# Shaping a nanobody against a Mycena glycoside hydrolase

The starting design is a 121-residue nanobody (VHH) with no reliably predicted position on its target, a glycoside hydrolase family 16 protein from Mycena. None of these binders has been made or tested; all structures and binding effects are computed.

Target sequence: MRGSIFLSFLTFIILDLSHALKHTTRETCQRLDRITFDDSDSASRAFYSNFIPISPDNSYALTSNGLELYLYKPEGRVTTSDGVNDQLANGATINSTFIFDYGKVTFEVESPTIHGVIVAGIMIGDESEDEIDIEHVCAEPKSWQTNVFVPGPRDPQPLYNTFSSKETVDSITFLHSYSIEVTPENILWSLDGRVVRALPKDQCTRNGFSHYPTHTMRLQLGIWDASKPAGTAKWAGGPIDWDNAPDKITATFKSVAVECP

Starting design: QVQLVESGGRLVQTGGSLRLSCAASGDTFDIRRIGWFRQAPGKEREFVAAISWRLGSTYYADSVAGRFTISRDNAKNTVALQMNSLKPEDTAIYYCAALVSPGGRGIYEYWGQGTQVTVSS

Predicted complex (target, then binder):
Amino acid sequence: MRGSIFLSFLTFIILDLSHALKHTTRETCQRLDRITFDDSDSASRAFYSNFIPISPDNSYALTSNGLELYLYKPEGRVTTSDGVNDQLANGATINSTFIFDYGKVTFEVESPTIHGVIVAGIMIGDESEDEIDIEHVCAEPKSWQTNVFVPGPRDPQPLYNTFSSKETVDSITFLHSYSIEVTPENILWSLDGRVVRALPKDQCTRNGFSHYPTHTMRLQLGIWDASKPAGTAKWAGGPIDWDNAPDKITATFKSVAVECP
Amino acid sequence: QVQLVESGGRLVQTGGSLRLSCAASGDTFDIRRIGWFRQAPGKEREFVAAISWRLGSTYYADSVAGRFTISRDNAKNTVALQMNSLKPEDTAIYYCAALVSPGGRGIYEYWGQGTQVTVSS
């Protein structure tokens, strides 16, 4: 199935099942006591022990305020045409070194209110394309978005919007605690310790295929410029108007913790 | 930002083979999938094949399954589309495209300029 030419329906099924069994037999969740981010040496050691930045070094910093993730105004002129920018700022993308198949990740974050900016803490498969989202669409500061994405074995294009939902918050600019908890039976999203959404596994079936995550995942933190293409910019309330935005746009993560079953 | 450049399109006869290449540059760490799409004259652009950038999983449209093979070569920043048993209906401009994460909406955000494939009878 994955990366293989399909010889027959039987061959496809056997390979897919074997891969799934490998993942479900591993005890992969490792508890992570809360890391509080700041500019101390101990926070720096904790950060680099548990995270691998995959974006350029200038896209983030550990400061007295926390782990700051940045978008910088692009060099030169940014031109807006037909609702999109011709240049995108490079953002920050930081992967955890830890993974789990079942467990709860909790992070604290403050986000900006700049139109066209996305701030996210997502679980992304380390050996799959499984994904569970928490996203701040920074044009809409009184809500946050939750989603699940698990592509089928022959999906020509991912089914992104099937399980999306908007959740209420007083403001994403205030420090709040956000959680994703994955169990064999459901996914729970929480705001400040209160479950606000539950998605049962048995509600994830479409056309005979279960779109429920079954593979190990890692935490990815980020800030991104959603100023193109046109559909993305519209969703993000963008494009970013760099003439009226700060040259450096910042989201601040204050902590991360992992609880295991 | 990601830049994509296609190459390899040319005239071939029915039943022939052709290999297209897509070179990715820029911020390739954000790429989740590279896909090939095609657009024949007077038709809408259609999906052909995709490969997961990190995992190597492949996806094919029914119209090309068994005839086309998408692969990522050893350079990691290049994706190829091997097209065998070509038919006149495969005639199109072929585009590569990148689906990026994490700011994506699950859509292909970056596109190349295209390369023309013509299959004569």
């Amino acid at each position: 199935m994955r990366g293989s030419i399909f010889l027959s329906f039987l061959t496809f099924i056997i390979l897919d099942l074997s891969h799934a069994l490998k993942h479900t037999t591993r005890e992969t969740c490792q508890r992570l006591d809360r890391i509080t981010f700041d500019d101390s040496d101990s926070a720096s050691r904790a950060f680099y022990s548990n995270f691998i930045p995959i974006s350029p070094d200038n896209s983030y910093a550990l400061t007295s305020n926390g782990l700051e993730l940045y978008l910088y105004k692009p060099e030169g002129r940014v031109t807006t045409s037909d609702g999109v920018n011709d240049q995108l700022a490079n953002g920050a993308t930081i992967n955890s070194t830890f993974i789990f198949d079942y467990g709860k990740v909790t992070f604290e974050v403050e986000s900006p209110t700049i139109h066209g900016v996305i701030v996210a803490g997502i679980m992304i498969g380390d050996e799959s394309e499984d994904e569970i989202d928490i996203e701040h669409v920074c044009a809409e500061p009184k809500s946050w978005q939750t989603n699940v994405f698990v592509p089928g074995p022959r999906d020509p294009q991912p089914l992104y919007n099937t399980f999306s939902s908007k959740e209420t918050v007083d403001s994403i600019t205030f420090l709040h605690s956000y959680s994703i908890e994955v169990t064999p039976e459901n996914i729970l999203w929480s705001l400040d310790g209160r479950v606000v959404r539950a998605l049962p596994k048995d509600q994830c079936t479409r056309n005979g295929f279960s779109h429920y995550p079954t593979h190990t995942m890692r935490l990815q933190l980020g800030i991104w410029d959603a100023s193109k293409p046109a559909g993305t910019a519209k969703w993000a309330g963008g494009p970013i108007d760099w003439d009226n935005a700060p040259d450096k746009i910042t989201a601040t993560f204050k902590s991360v913790a992992v609880e295991c079953p | 930002q990601v830049q994509l450049v296609e190459s390899g399109g040319r005239l071939v006869q029915t039943g022939g083979s052709l290999r297209l290449s897509c070179a990715a540059s820029g911020d390739t760490f954000d790429i989740r999938r590279i896909g090939w799409f095609r657009q024949a004259p007077g038709k809408e652009r259609e999906f052909v094949a995709a490969i997961s950038w990190r995992l190597g999983s492949t996806y094919y449209a029914d119209s090309v399954a068994g005839r086309f093979t998408i692969s990522r070569d050893n350079a990691k920043n290049t994706v190829a589309l091997q097209m065998n048993s070509l038919k006149p209906e495969d005639t199109a401009i072929y585009y590569c495209a990148a689906l990026v994460s994490p700011g994506g909406r699950g859509i292909y955000e970056y596109w190349g300029q295209g390369t023309q494939v013509t299959v004569s009878s």

Residues are numbered sequentially along each chain, not by an antibody scheme. Every mutation is in the binder, whose variable loops are CDR1, CDR2 and CDR3. Each design is built on and compared with the current lead, the best design so far.

## The CDR loops

Is the Gly106Tyr design, altered in CDR3, predicted to bind more strongly than the starting design?

Result: No, about equally. An aromatic ring replaces a flexible glycine, but the nanobody still has no dependable placement, and the mutation is set aside.

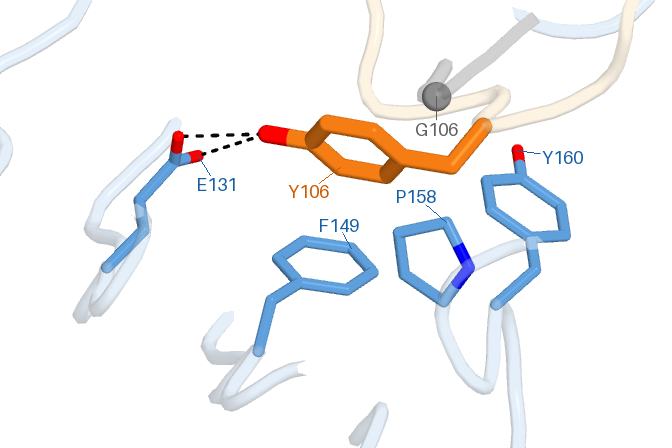
Gly106Tyr, with the old residue in gray, the new side chain in orange and target residues Glu131, Phe149, Pro158 and Tyr160 in blue. Only one of the repeated predictions is pictured each time, with dashes for its possible hydrogen bonds; the text counts only contacts that most of the models share.

Is Arg32Tyr/Arg105Asn likely to harm predicted binding?

Result: Yes, it is likely harmful. CDR1 and CDR3 each lose a positive charge. Neither design docks convincingly, so no contact explains the decline.

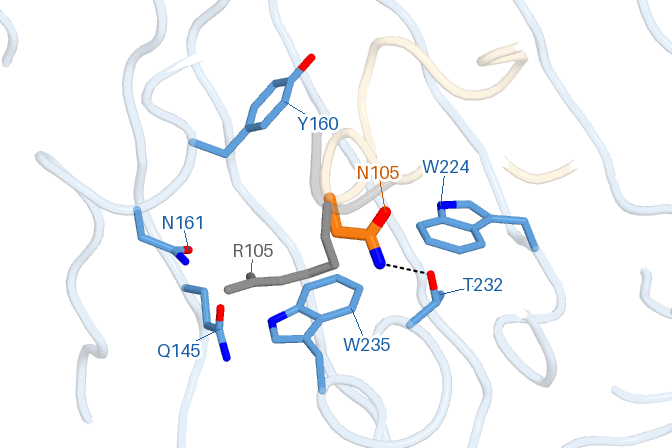
Arg105Asn with target residues Tyr160, Asn161, Trp224 and Trp235.

Suppose Ser52Arg/Leu55Arg is introduced in CDR2. Is binding predicted to drop?

Result: Yes, it is predicted to drop. Long, positive side chains replace a small hydroxyl and a hydrophobic branch. The placement remains uncertain, and so does the cause.

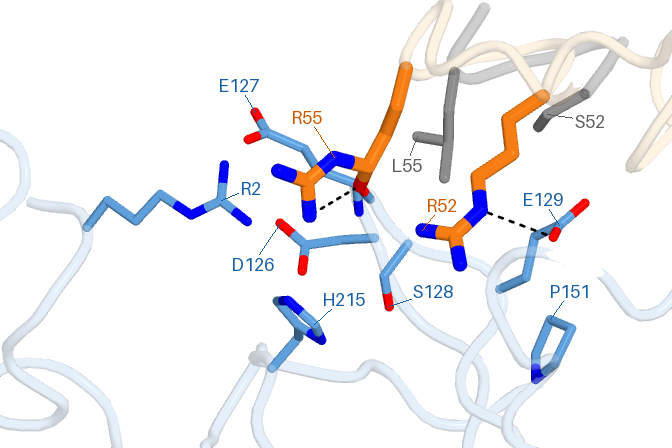
Ser52Arg/Leu55Arg with target residues Asp126, Glu127, Ser128 and Glu129.

Does Gly56Ala/Tyr108Phe retain, exceed or fall short of the current lead's modelled binding?

Result: It roughly retains it. Adding a methyl group in CDR2 and removing a hydroxyl in CDR3 are modest changes that leave the docking unresolved. Neither is kept.

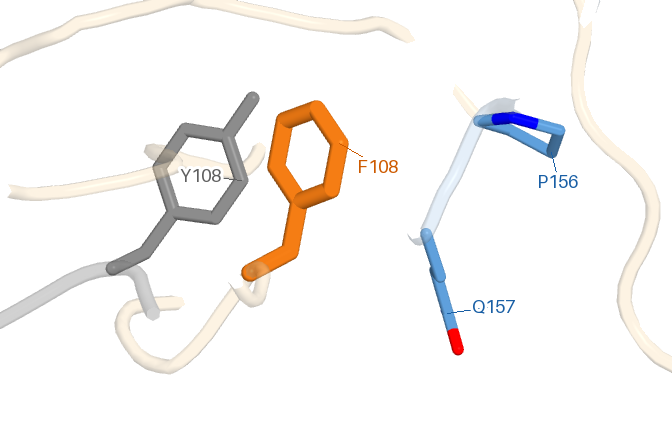
Tyr108Phe with target residues Pro156 and Gln157.

Is the Arg54Pro design a stronger predicted binder than the current lead?

Result: No, a weaker one. Proline removes a charge from CDR2 and restricts its backbone, but there is no trustworthy interface in which to trace the effect.

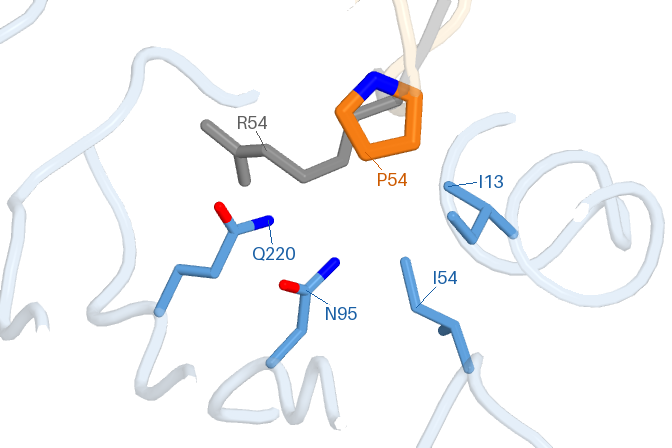
Arg54Pro, with the old binder overlaid on the new pose, and target residues Ile13, Ile54, Asn95 and Gln220.

Is Arg54Gln expected to harm binding?

Result: No, it is likely neutral, and the placement is still unsettled. Glutamine removes the same charge, which suggests that proline's penalty comes from its shape or backbone restriction. The starting design remains the current lead.

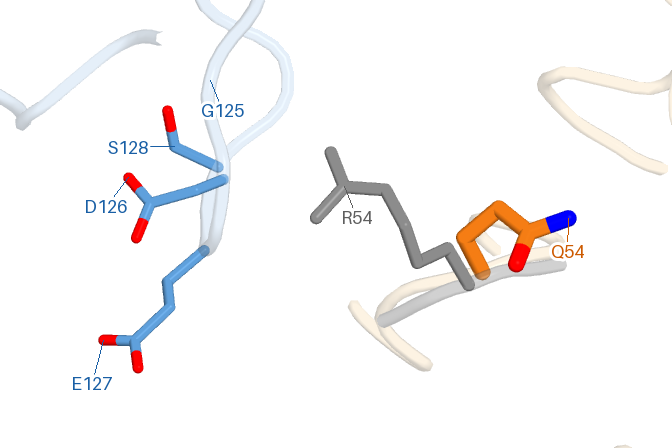
Arg54Gln with target residues Gly125, Asp126, Glu127 and Ser128.

## CDR1 and CDR3

If Arg33Tyr/Gly106Tyr is introduced, is binding predicted to drop?

Result: No, it is predicted to rise sharply, and this design becomes the current lead. The nanobody now takes a well-defined position. In CDR1, Tyr33 hydrogen-bonds to target Glu129 and rests against Glu129, Phe149 and Pro156. In CDR3, Tyr106 hydrogen-bonds to target Glu131 and lies against Phe149 and Tyr160, while its backbone bonds to Gln157.

Tyrosine plausibly suits this mixed surface, offering a hydroxyl to the acids and a ring to the aromatics and proline. Since Gly106Tyr alone changes little, Arg33Tyr makes the difference here, though it may need Tyr106 alongside it.

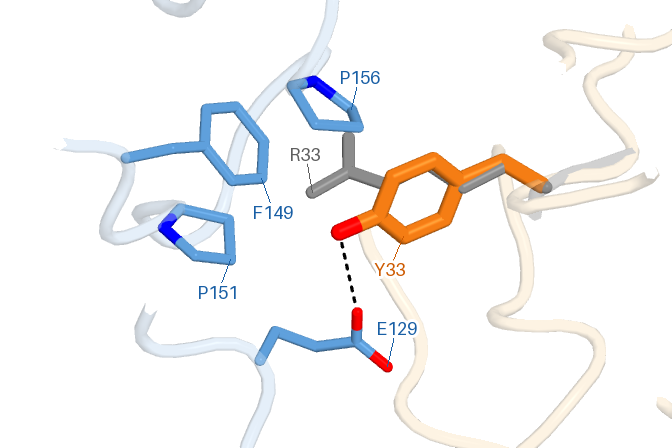
Arg33Tyr, with the old binder overlaid on the new pose, and target residues Glu129, Phe149, Pro151 and Pro156.

Does Tyr33Arg/Leu99Asn retain, exceed or fall short of the current lead's predicted binding?

Result: It falls far short. The defined placement disappears, and with it Tyr33's contacts and those of CDR3's Leu99 with target Gln157. Arginine could in principle pair with target Glu129, so the loss hints that the ring matters, although the polar Asn99 may share the blame.

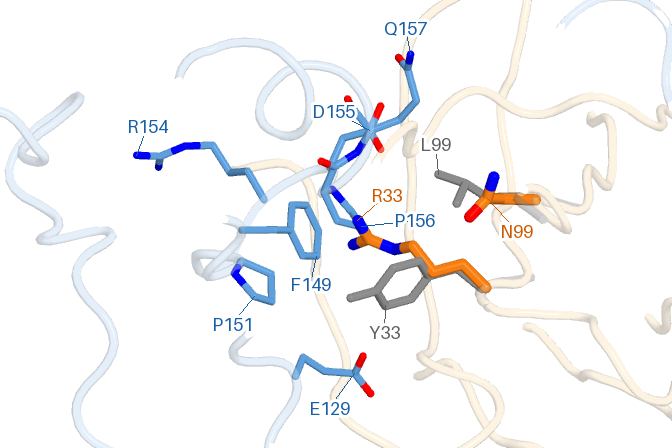
Tyr33Arg/Leu99Asn overlaid on the earlier pose, with target residues Glu129, Phe149, Pro156 and Gln157.

Is the Arg105Pro design predicted to bind more strongly than the current lead?

Result: Yes, more strongly, and the mutation is carried forward. In CDR3, Arg105 hydrogen-bonds to target Asn161 and leans on Trp235. Proline gives up that bond but nestles against Gly231, Thr232 and Trp235 in a target helix. Its compact ring may fit there better, or may steady the loop.

Elsewhere, binder Glu109 gains a hydrogen bond to target Thr232. Target Glu129 also changes partners, gaining a hydrogen bond and packing from binder Ser57 while losing its contacts with Tyr33 and its salt bridge with Arg32.

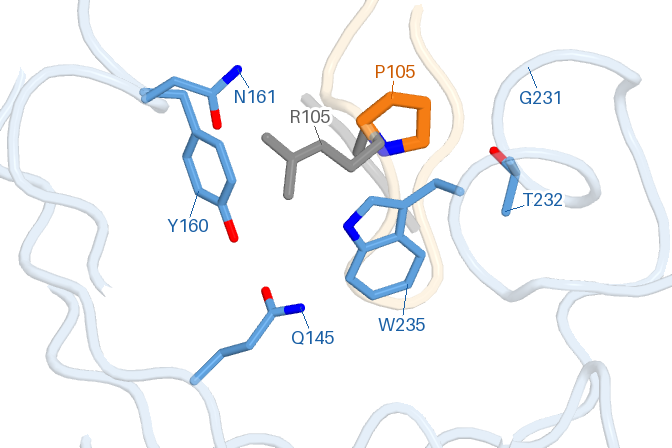
Arg105Pro with target residues Asn161, Gly231, Thr232 and Trp235.

## CDR2 and the length of CDR3

Is Arg54Pro/Ser57Asp/Pro102Leu/Tyr108Thr likely to harm modelled binding?

Result: Yes, severely, and the nanobody no longer docks reliably. In the current lead, binder Arg54 hydrogen-bonds to the target backbone at Gly125 and Ser128, and Ser57 bonds to target Glu129. Binder Pro102 sits against target Trp224 and Ala226, and Tyr108 against target Gln157.

Proline cannot donate arginine's hydrogen bonds, and aspartate would put a negative charge beside Glu129. Both are plausible liabilities, but their effects cannot be separated from those of the CDR3 mutations.

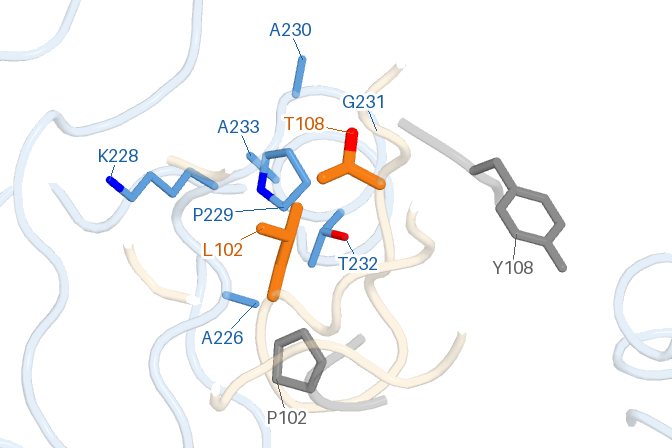
Pro102Leu/Tyr108Thr overlaid on the earlier pose, with target residues Ala226, Lys228, Pro229 and Thr232.

Assume Pro102Ser/Tyr106His/Tyr108Asp/Tyr110Trp is introduced in CDR3. Is binding expected to drop?

Result: Yes, it is expected to drop steeply. The nanobody shifts, and Ser102 only grazes target Trp224, Lys228 and Thr232. His106 meets target Gly231 instead of Phe149, Tyr160 and Gln157. Asp108 leaves target Gln157 for Pro229 and the Gly231 backbone, while Trp110 loses tyrosine's contact with Pro229 and finds no steady replacement.

New contacts from binder Arg32 and Phe47 evidently do not compensate. Losing the tyrosines around target Gln157 may be the main cost, though no mutation is isolated.

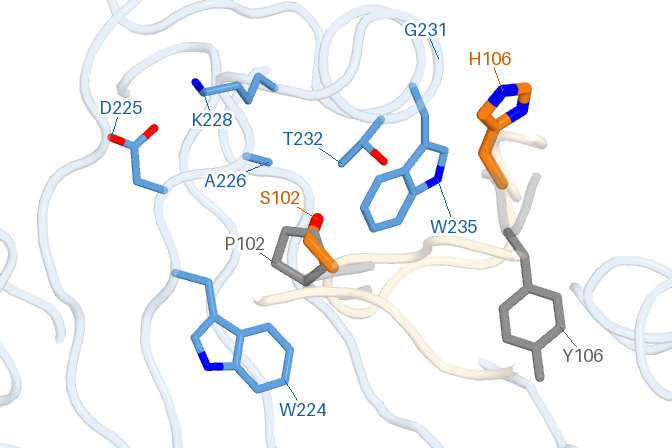
Pro102Ser/Tyr106His with target residues Trp224, Lys228, Gly231 and Thr232.

## The target's acidic loop and the interface rim

Does Asp30Ala, in CDR1, retain, exceed or fall short of the current lead's computed binding?

Result: It falls short. Neither aspartate nor alanine makes a lasting contact with the target. Binder Ser57 loses its hold on target Glu129 while Tyr33 regains a hydrogen bond there. The effect may be indirect, and the contacts do not clearly explain it.

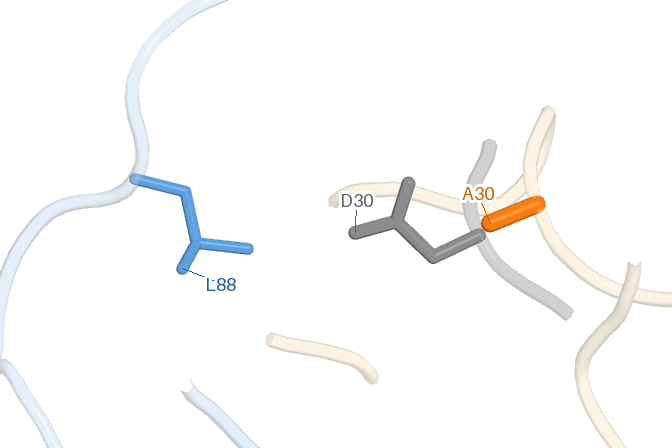
Asp30Ala with target residue Leu88.

Is the Leu55Phe/Ser57Thr design, altered in CDR2, a stronger predicted binder than the current lead?

Result: No, a weaker one. Leu55 lies along the target's acidic loop at Glu127, Ser128 and Glu129, and the larger phenylalanine also reaches Asp126. However, Thr57 loses serine's contacts with Glu129, and binder Arg54 loses its bonds to the target backbone. These losses may outweigh the renewed contacts of binder Arg32 and Tyr33 with Glu129.

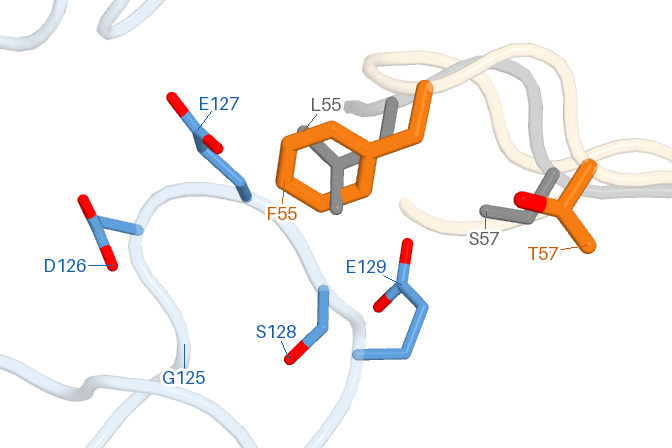
Leu55Phe/Ser57Thr with the target loop from Gly125 to Glu129.

Is Ile107Gln, in CDR3, expected to harm binding?

Result: No, it is likely neutral, and the current lead stays. Isoleucine only brushes target Gln157 and Gly231, and glutamine only brushes Gln157. Such light contact probably explains why either a hydrophobic or a polar side chain will do.

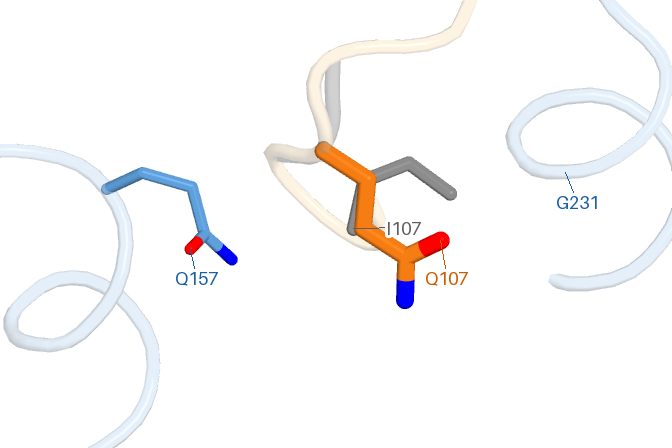
Ile107Gln with target residues Gln157 and Gly231.

Suppose Leu55Phe is introduced alone. Is binding predicted to drop?

Result: Yes, it is predicted to drop. The ring again reaches target Asp126, binder Arg32 regains its salt bridge to Glu129, and Tyr33 gains packing. Yet Arg54 loses its bonds to target Gly125 and Ser128, and Ser57 its bond to Glu129. In this setting, the extra bulk seems to disturb its neighbors' hydrogen bonds.

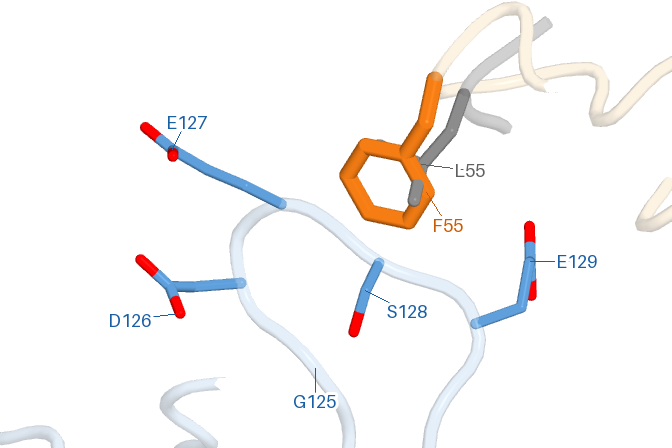
Leu55Phe with the target loop from Gly125 to Glu129.

## CDR2 and CDR3 across the site

Does Ser52Asn/Leu55Phe/Pro102Arg/Ile107Gln retain, exceed or fall short of the current lead's predicted binding?

Result: It exceeds it, and all four mutations are carried forward. Asn52 keeps serine's hydrogen bond to target Glu129 and adds packing against it, while Phe55 spans target Asp126 to Glu129. Arg102 keeps proline's contact with target Trp224 but not Ala226, and Gln107 remains marginal. Binder Tyr33 and Tyr59 gain hydrogen bonds to Glu129, although Arg54 loses its bond to target Ser128, and Ser57 and Glu109 lose some packing.

Alone, Leu55Phe is predicted to be harmful and Ile107Gln neutral, so the gain probably involves Asn52, Arg102 or the combination. A richer network around Glu129 could contribute, as could arginine's attraction to a tryptophan ring.

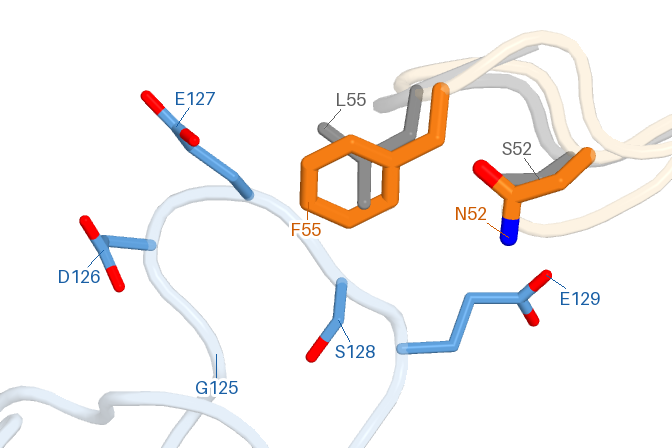
Ser52Asn/Leu55Phe with the target loop from Gly125 to Glu129.

Is Tyr106Leu/Glu109Leu, in CDR3, likely to harm predicted binding?

Result: Yes, greatly, and the placement becomes unreliable. In the current lead, Tyr106 lies against target Gln157 and Tyr160, with its backbone bonded to Gln157. Glu109 rests on target Pro229 and hydrogen-bonds to the Gly231 backbone. Leucine offers neither a flat ring nor a polar tip, so either mutation could be responsible.

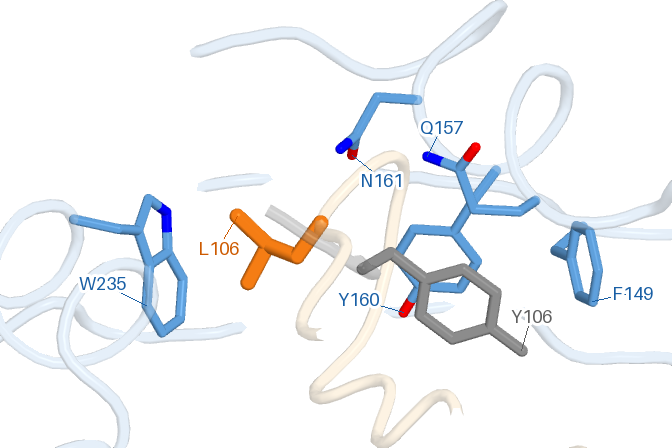
Tyr106Leu overlaid on the earlier pose, with target residues Phe149, Gln157 and Tyr160.

## The whole interface

The best design overall carries Arg33Tyr/Ser52Asn/Leu55Phe/Pro102Arg/Arg105Pro/Gly106Tyr/Ile107Gln. It has a confidently modelled interface and is predicted to bind far better than the start.

Final design: QVQLVESGGRLVQTGGSLRLSCAASGDTFDIRYIGWFRQAPGKEREFVAAINWRFGSTYYADSVAGRFTISRDNAKNTVALQMNSLKPEDTAIYYCAALVSRGGPYQYEYWGQGTQVTVSS

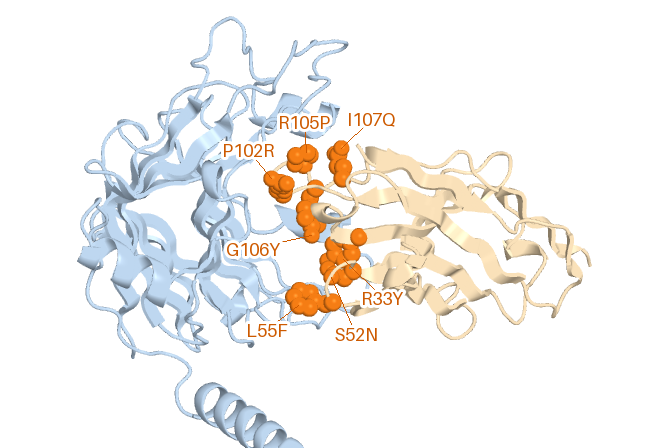
The final complex, with the target in pale blue, the binder in pale orange and side chains that differ from the start as orange spheres.

At the target's acidic loop, the predictions favor neutral hydrogen-bond donors around Glu129: binder Tyr33, Asn52, Ser57 and Tyr59. Tyr33, in the presence of Tyr106, has the clearest support. Along the target stretch from Pro151 to Tyr160, they favor aromatic and hydrophobic side chains, supplied by binder Tyr33, Tyr59, Leu99, Tyr106, Tyr108 and framework Phe47. Framework Asp62 adds a salt bridge to target Arg154.

Near the target's tryptophans, the models favor proline at binder position 105 against Trp235, and accept proline or arginine at 102 against Trp224. Binder Glu109 supplies a polar contact to the nearby helix, while position 107 tolerates isoleucine or glutamine.

The predictions argue against proline at binder position 54, alanine at 30, arginines at both 52 and 55, and Phe55 without its accompanying mutations. The largest predicted losses all come from combinations that remove Tyr33, Tyr106 or Tyr108, so those rings are best preserved.